# Shaping a minibinder around a phenylalanine on eL30

A phenylalanine sits beside a proline in a surface loop of archaeal large ribosomal subunit protein eL30, offering a binder an aromatic ring to pack around. An 88-residue minibinder against this site was varied in successive trials, each built on the best design so far, the current lead. All structures and outcomes here were predicted by computer, and none was measured in an experiment.

Target sequence: MIDLGRALKSAMTTGKVVFGVEQTEKMIRNGEAKLVIVAKNCPSDFVSSKGHGVPVYQFDGTNMELGALCGKPFSVSSIAVIDKGASNILSLG

Starting binder: MRVEIDKVGEGKFRVRVFDEDRLIETFIADLEKKTLLTIQQDPNYGPLGPYAPVKSKEHFANIVKEYLMTEGFGDEEAEKIVNKIRNQ

In silico complex, binder last:
């Protein structure tokens, strides 16, 4: 069990992540995404599904809570992890 | 997706974002108090609180631009939209 907030902050500062369903979908389709994190109310069936082949972790919270966890003052429905950096975030998948 | 930007008072702005005709997110900035309230219009849960800081009109515009890009707007398209904030 990992602290998602700490893992995300580490991935954001030492690795690479993207925010939002459109950017997540792009990274899934181009093969760059290593893990997808989705809020409970993510509006994208494609991003939320396991059919695209990238591990999907469902965050136990809303897109507003996920945004707050990432330090954003707006909703974030999904995150794609491109490079874990120093984080242990890929252990979620 | 469409965006409505309203100046609702001196230094006070409301940005409403619609998916088709459904309101999905509202930003309310008060630049005198330097506060931002973001309201999620999802029927399954209420808005995020508490308020977040916003330092200036430019800072608010950049917050809104970042949100629009996460929702699929291109950089140039998002910039055109938020220039409406800057021009008021």
């Amino acid at each position: 069990m990992i602290d998602l907030g700490r893992a995300l902050k580490s991935a954001m500062t030492t690795g690479k992540v993207v925010f939002g369903v459109e950017q997540t979908e792009k990274m899934i389709r181009n093969g760059e995404a290593k893990l997808v994190i989705v809020a409970k109310n993510c509006p994208s069936d494609f991003v939320s599904s396991k059919g695209h082949g990238v591990p999907v972790y469902q965050f136990d919270g809303t897109n507003m809570e996920l945004g707050a966890l990432c330090g954003k003052p707006f909703s974030v429905s999904s995150i794609a992890v491109i490079d874990k950096g120093a984080s242990n975030i890929l252990s979620l998948g | 997706m469409r965006v409505e930007i309203d100046k609702v008072g001196e230094g006070k702005f409301r940005v409403r974002v619609f998916d088709e005709d459904r309101l999905i997110e509202t930003f309310i900035a008060d630049l005198e108090k330097k506060t931002l309230l973001t309201i999620q219009q999802d029927p399954n849960y209420g808005p995020l609180g508490p308020y977040a800081p916003v330092k200036s009109k430019e800072h608010f515009a950049n917050i809104v631009k970042e949100y629009l890009m996460t929702e699929g707007f291109g950089d140039e398209e998002a910039e055109k939209i938020v220039n409406k904030i800057r021009n008021q």

In the starting model, binder residues F27, T38, E66, Y67 and T70 surrounded that phenylalanine, target F74, while binder L36 and I63 rested against target P73. The binder's strands also made hydrogen bonds to target N41, N63 and S75. Below, residues belong to the binder unless marked as the target's.

## The first helix and the neighboring strands

Trial 1 combined Y45S, L48V and T70Y, and ranked far worse than the starting design. On strand 5, Y45 had lain against target N41 and T62, and L48 had grazed target M64. On helix 1, T70 had met target F19 and F74. The variant could not be placed reliably, so lost strand packing and crowding by the new tyrosine are only possible explanations.

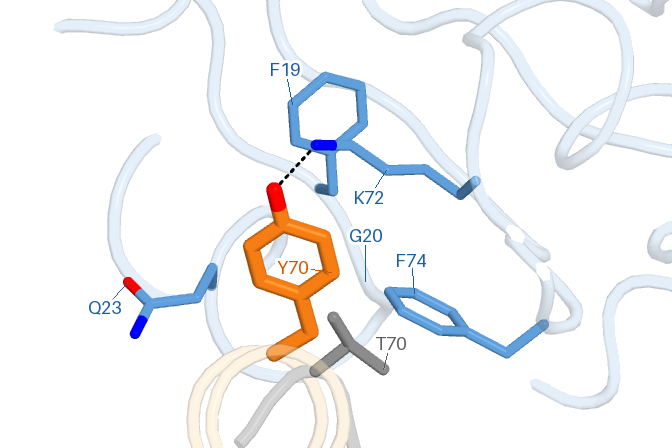
T70Y near target F19 and F74, with the old side chain in gray, the new one in orange and target residues in blue. In every panel, a dashed line is a polar contact in that particular model; the text goes by what most predictions agree on, which may be fewer bonds.

In trial 2, D42V, L48F and Y67L gave a poorer predicted binder. Valine could not reproduce the hydrogen bond from D42 to target N41, and leucine removed an aromatic neighbor of target F74. With no dependable model of the complex, the effect of a larger residue at 48 remained unknown.

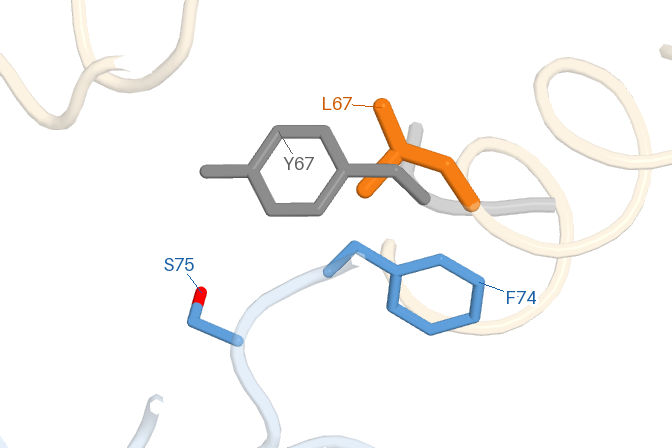
Y67L beside target F74 and S75.

E66N and G72N, in trial 3, were predicted to impair binding severely. E66 had formed a salt bridge with target K72 and leaned on target F74, whereas the loop residue G72 only brushed target E22. Asparagine is shorter than glutamate and uncharged, which suggests a cause, though the variant's placement was uncertain.

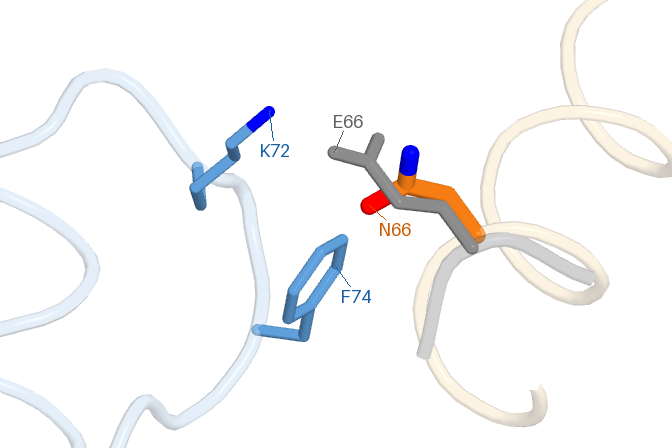
E66N beside target K72 and F74.

## The polar side of the sheet

Trial 4 introduced Q40K and Y51P, and ranked worse. Q40, on strand 4, had hydrogen-bonded to target N63 and touched target M64, while Y51 had no lasting contact. No clear binding mode emerged. Lysine may have suited the polar site poorly, or proline, lacking a backbone NH, may have disturbed strand 5.

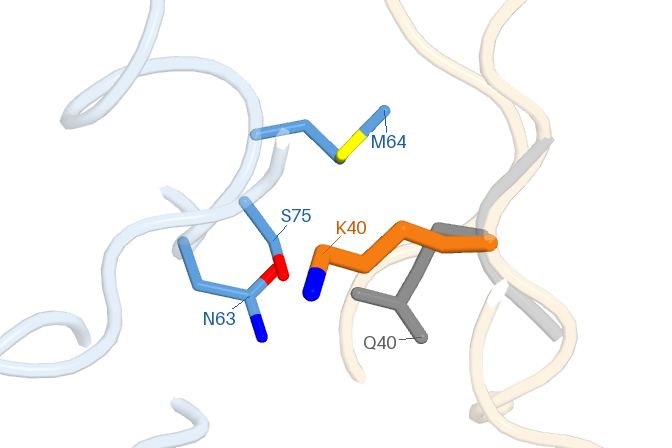
Q40K near target N63, M64 and S75, with the variant superimposed on the earlier design's pose.

Trial 5 paired E25I with G72K and ranked better, becoming the current lead. On strand 3, I25 gave up glutamate's hydrogen bonds to target S75 and only skimmed target F74, while the new lysine settled against target E22, an opposite charge. Q40 switched from target N63 to target S75, perhaps making up for the lost bonds. Neither substitution could be credited alone.

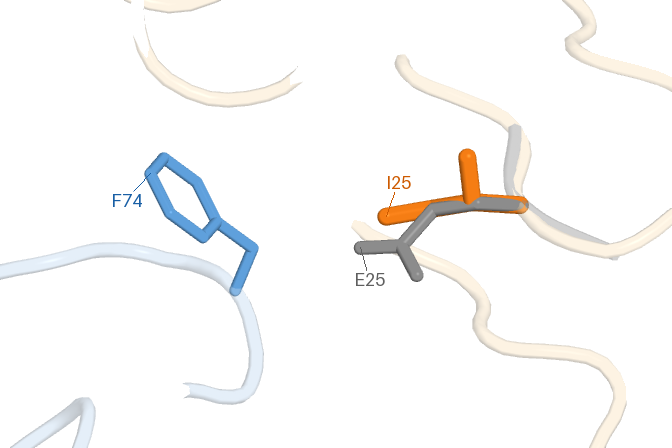
E25I beside target F74, with the old binder superimposed on the new pose.

Q40P, Y45I and E71H made trial 6 a much poorer predicted binder. In the current lead, Q40 bonded to target S75, Y45 touched target M64, and E71 scarcely reached target E22. Proline cannot make glutamine's hydrogen bonds and fits strands badly, making it a plausible cause, but there was no trustworthy pose to check.

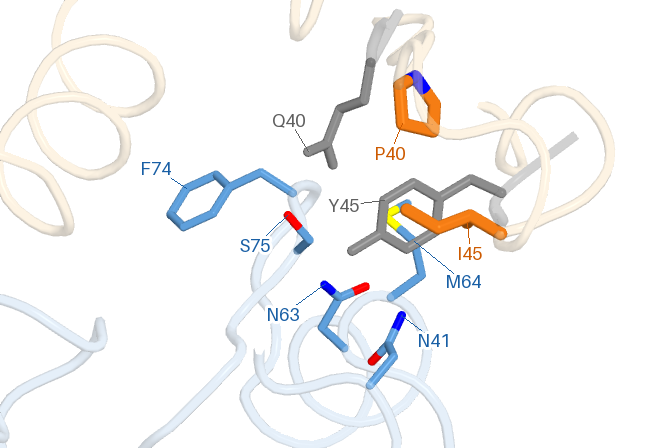
Y45I and Q40P near target N41, M64, F74 and S75.

## Around target F74 and M64

Trial 7, carrying F27L, L36Y and E66R, ranked far worse. F27 had flanked target F74, and L36 had covered target P73. Arginine at 66 replaced the salt bridge partner of target K72 with a like charge. Repulsion and altered packing could both have contributed, although the new geometry was unresolved.

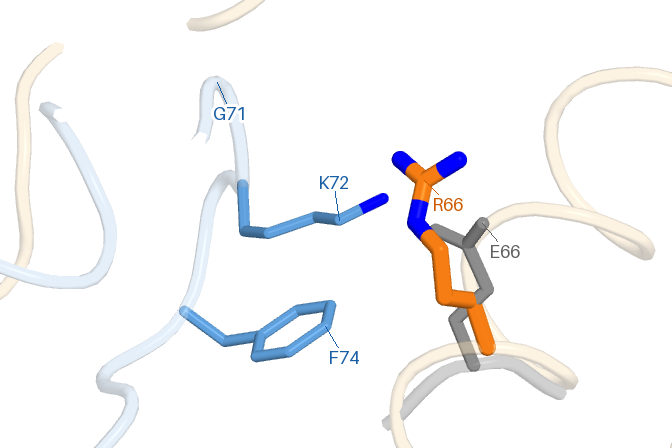
E66R near target K72 and F74, with the variant overlaid on the earlier design's pose.

In trial 8, Y45M, M69R and K72H were predicted to impair binding. M45 kept the contact with target M64, and H72 added a hydrogen bond to target E22. However, the backbone hydrogen bond from position 69 to target Q23 disappeared, leaving arginine with only glancing contacts. Gaining a hydrogen bond in one place did not ensure a better design.

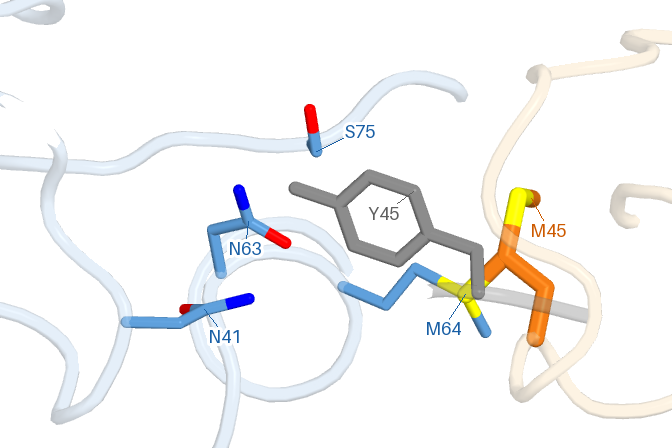
Y45M near target N41, N63 and M64.

Trial 9 joined E66A to T70Y and ranked far worse. Alanine removed the charge facing target K72, and tyrosine added bulk where threonine had fitted against target F19, G20 and F74. As in the earlier trial with T70Y, the complex could not be modelled with confidence, and the substitutions' effects could not be separated.

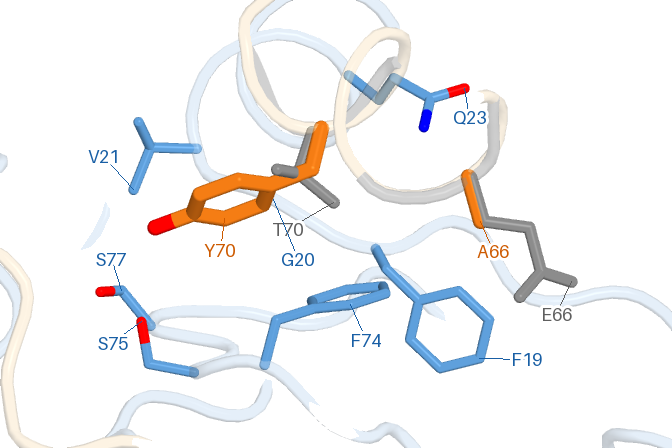
T70Y and E66A near target F19, G20 and F74, with the variant overlaid on the earlier design's pose.

P47I, P50M and K72G made trial 10 a far better predicted binder, and all were carried forward. On strand 5, P50 had reached only target M64, but methionine extended across target M64, A68, P73 and F74. I47 made no persistent contact, and the restored G72 largely let go of target E22. Meanwhile Q40 returned from target S75 to target N63, and D42 regained its bond to target N41. A flexible, nonpolar chain filling a hydrophobic patch is the likeliest explanation, though P50M was never tested alone.

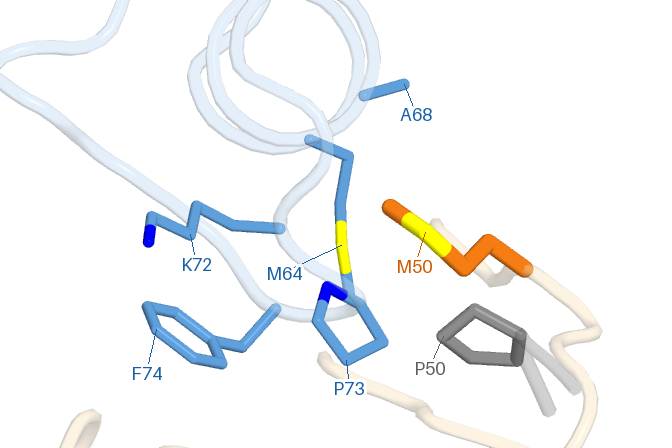
P50M among target M64, A68, P73 and F74.

Trial 11 brought Q40P, M50Q and Y67W, and ranked far worse. P40 lost the bond to target N63, and the polar Q50 retained only target M64 from methionine's patch. W67 still met target F74, but the binder shifted and F27 came away from that ring. New backbone hydrogen bonds from N44 and Y45 apparently did not compensate.

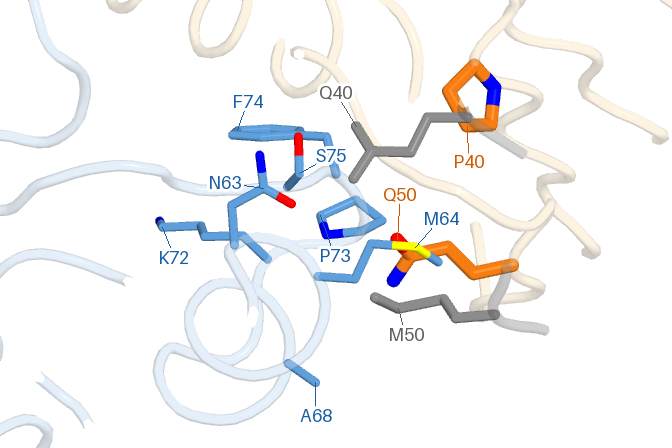
M50Q and Q40P near target N63, M64, A68, P73 and F74.

## Target S75 and the helix face

In trial 12, I25E, T70I and E77K were predicted to improve binding, and this variant became the current lead. The restored E25 hydrogen-bonded to the backbone and side chain of target S75, a residue that Q40 now also engaged. I70 contacted target F19 and F74, where threonine in the preceding lead had reached only the former. K77, on helix 2, had no stable target contact. Position 25 had now changed in opposite directions in improved designs, so its value may depend on its surroundings, or the accompanying substitutions may have driven the gains.

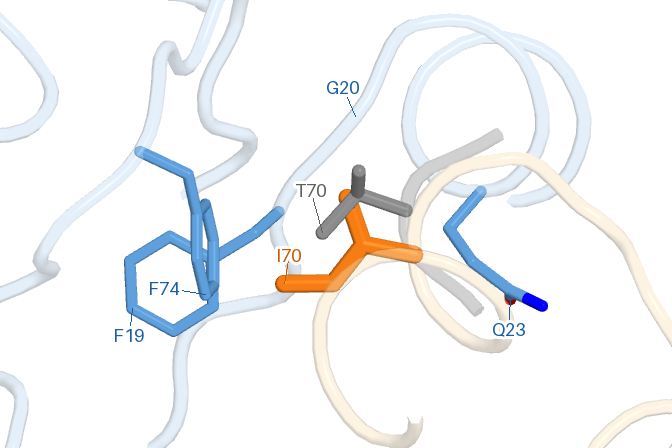
T70I beside target F19, G20 and F74.

Trial 13, with E25H and Y45H, was a much poorer predicted binder. H25 preserved the hydrogen bonds to target S75 and added contact with target F74, while H45 kept target N41 and T62 but lost target K40. Elsewhere, T38 no longer nestled against target M64 and F74. That loosening may have mattered, but the contacts only partly explain so large a drop.

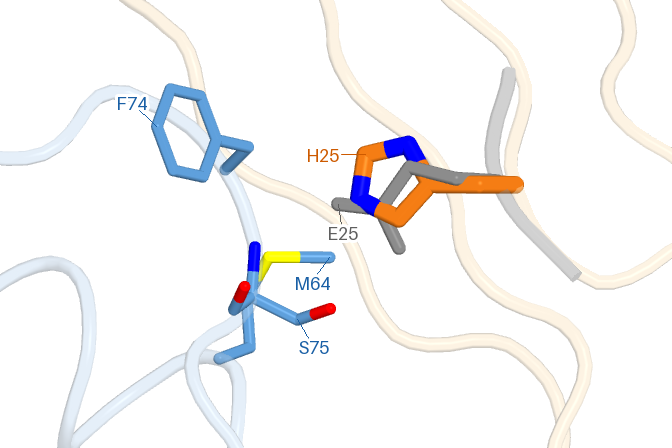
E25H near target M64, F74 and S75.

E25I, E66F and E71H ranked far worse in trial 14. They removed the glutamates that had bonded to target S75 and paired with target K72, while E71 had been marginal. No reliable pose showed whether phenylalanine found any packing in return.

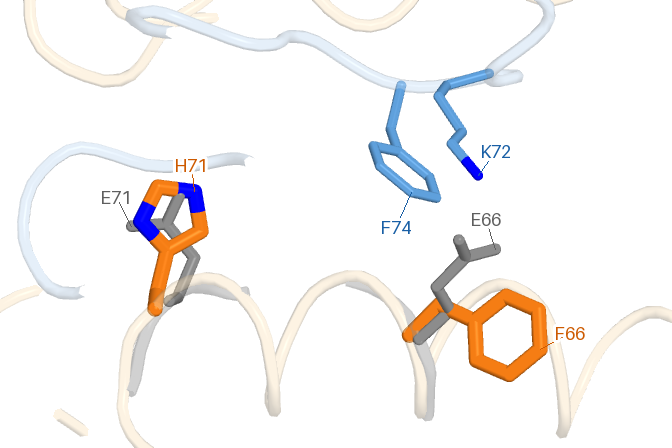
E66F and E71H with target K72 and F74, the variant superimposed on the earlier design's pose.

Trial 15 combined E25M with T35K and was predicted to impair binding. M25 traded the hydrogen bonds to target S75 for contact with target M64, and position 35 stayed out of the interface. T38 again lost its packing on target M64 and F74, suggesting that the residue at 25 can influence how the adjacent strand sits.

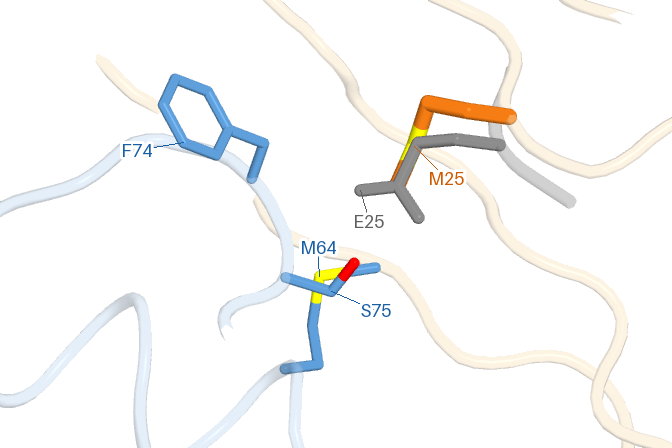
E25M near target M64, F74 and S75.

## Contacts with target P73 and N41

In trial 16, T38V, G49A and Y67W ranked worse. Valine resembles threonine in shape but has no hydroxyl, and V38 lost both the hydrogen bond to the backbone of target P73 and the contact with target F74. L36 also parted from target P73, and A49 made no regular contact. These losses probably outweighed a new bond from W67 to target S75.

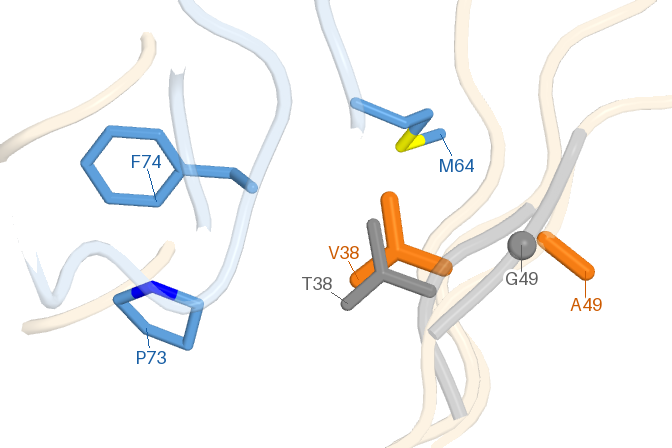
T38V and G49A near target M64, P73 and F74.

D42M, G49N and E71M yielded a poorer predicted binder in trial 17. M42 still touched target N41 but no longer hydrogen-bonded to it, while positions 49 and 71 remained peripheral. Y45 gained a bond to the backbone of target K40. The missing aspartate bond is the most visible candidate for the decline, consistent with trial 2.

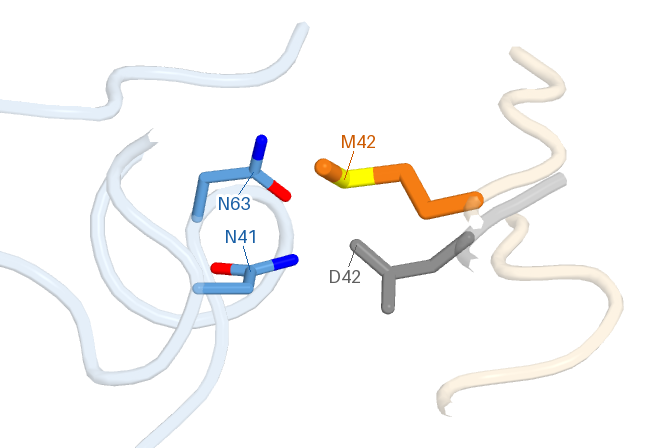
D42M beside target N41 and N63.

Trial 18 made A52S and I70T and ranked about the same, leaving the current lead in place. S52 drew back from target P73, as did L36, and I63 lost target F74. Threonine at 70 met target F19 and F74 just as isoleucine had, suggesting that either compact, branched side chain could serve.

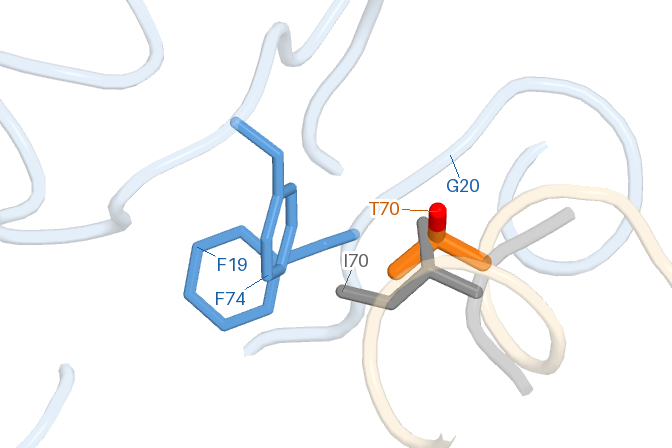
I70T beside target F19, G20 and F74.

## The interface as a whole

The best design came from trial 12 and ranked far better than the start, with a confidently predicted interface. Its net substitutions were P47I, P50M, T70I and E77K.

Final binder: MRVEIDKVGEGKFRVRVFDEDRLIETFIADLEKKTLLTIQQDPNYGILGMYAPVKSKEHFANIVKEYLMIEGFGDEKAEKIVNKIRNQ

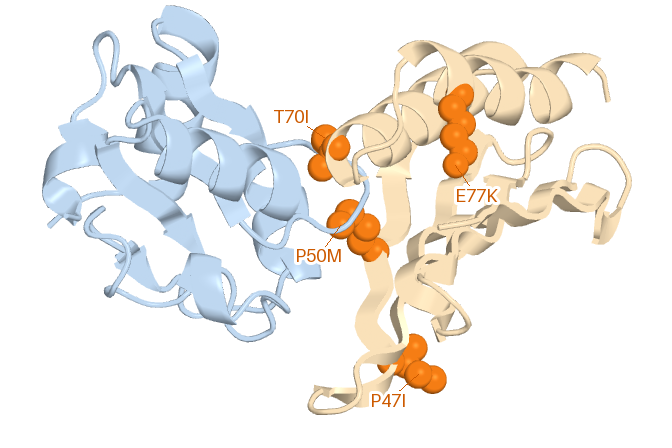
The final complex, with the target in pale blue, the binder in pale orange and side chains that differ from the start as orange spheres.

The predictions favored close, largely nonpolar packing over target F74, P73 and M64. That meant aromatic F27 and Y67, aliphatic L36 and I63, a long hydrophobic methionine at 50, and isoleucine or threonine at 70. Around this core, they favored threonine at 38 for the backbone of target P73, glutamate at 66 for target K72, and Q40, D42 and Y45 for the polar patch around target N41 and N63. Glutamate at 25 suited target S75 in the final setting, although isoleucine had been accommodated earlier.

The predictions disfavored designs that removed the charge at 66, put proline at strand positions 40 or 51, placed tyrosine at 70, made position 50 polar, replaced Y45 or Y67, or gave up hydrogen bonding at 38 or 42. Because every trial combined substitutions, each of these preferences remains an inference.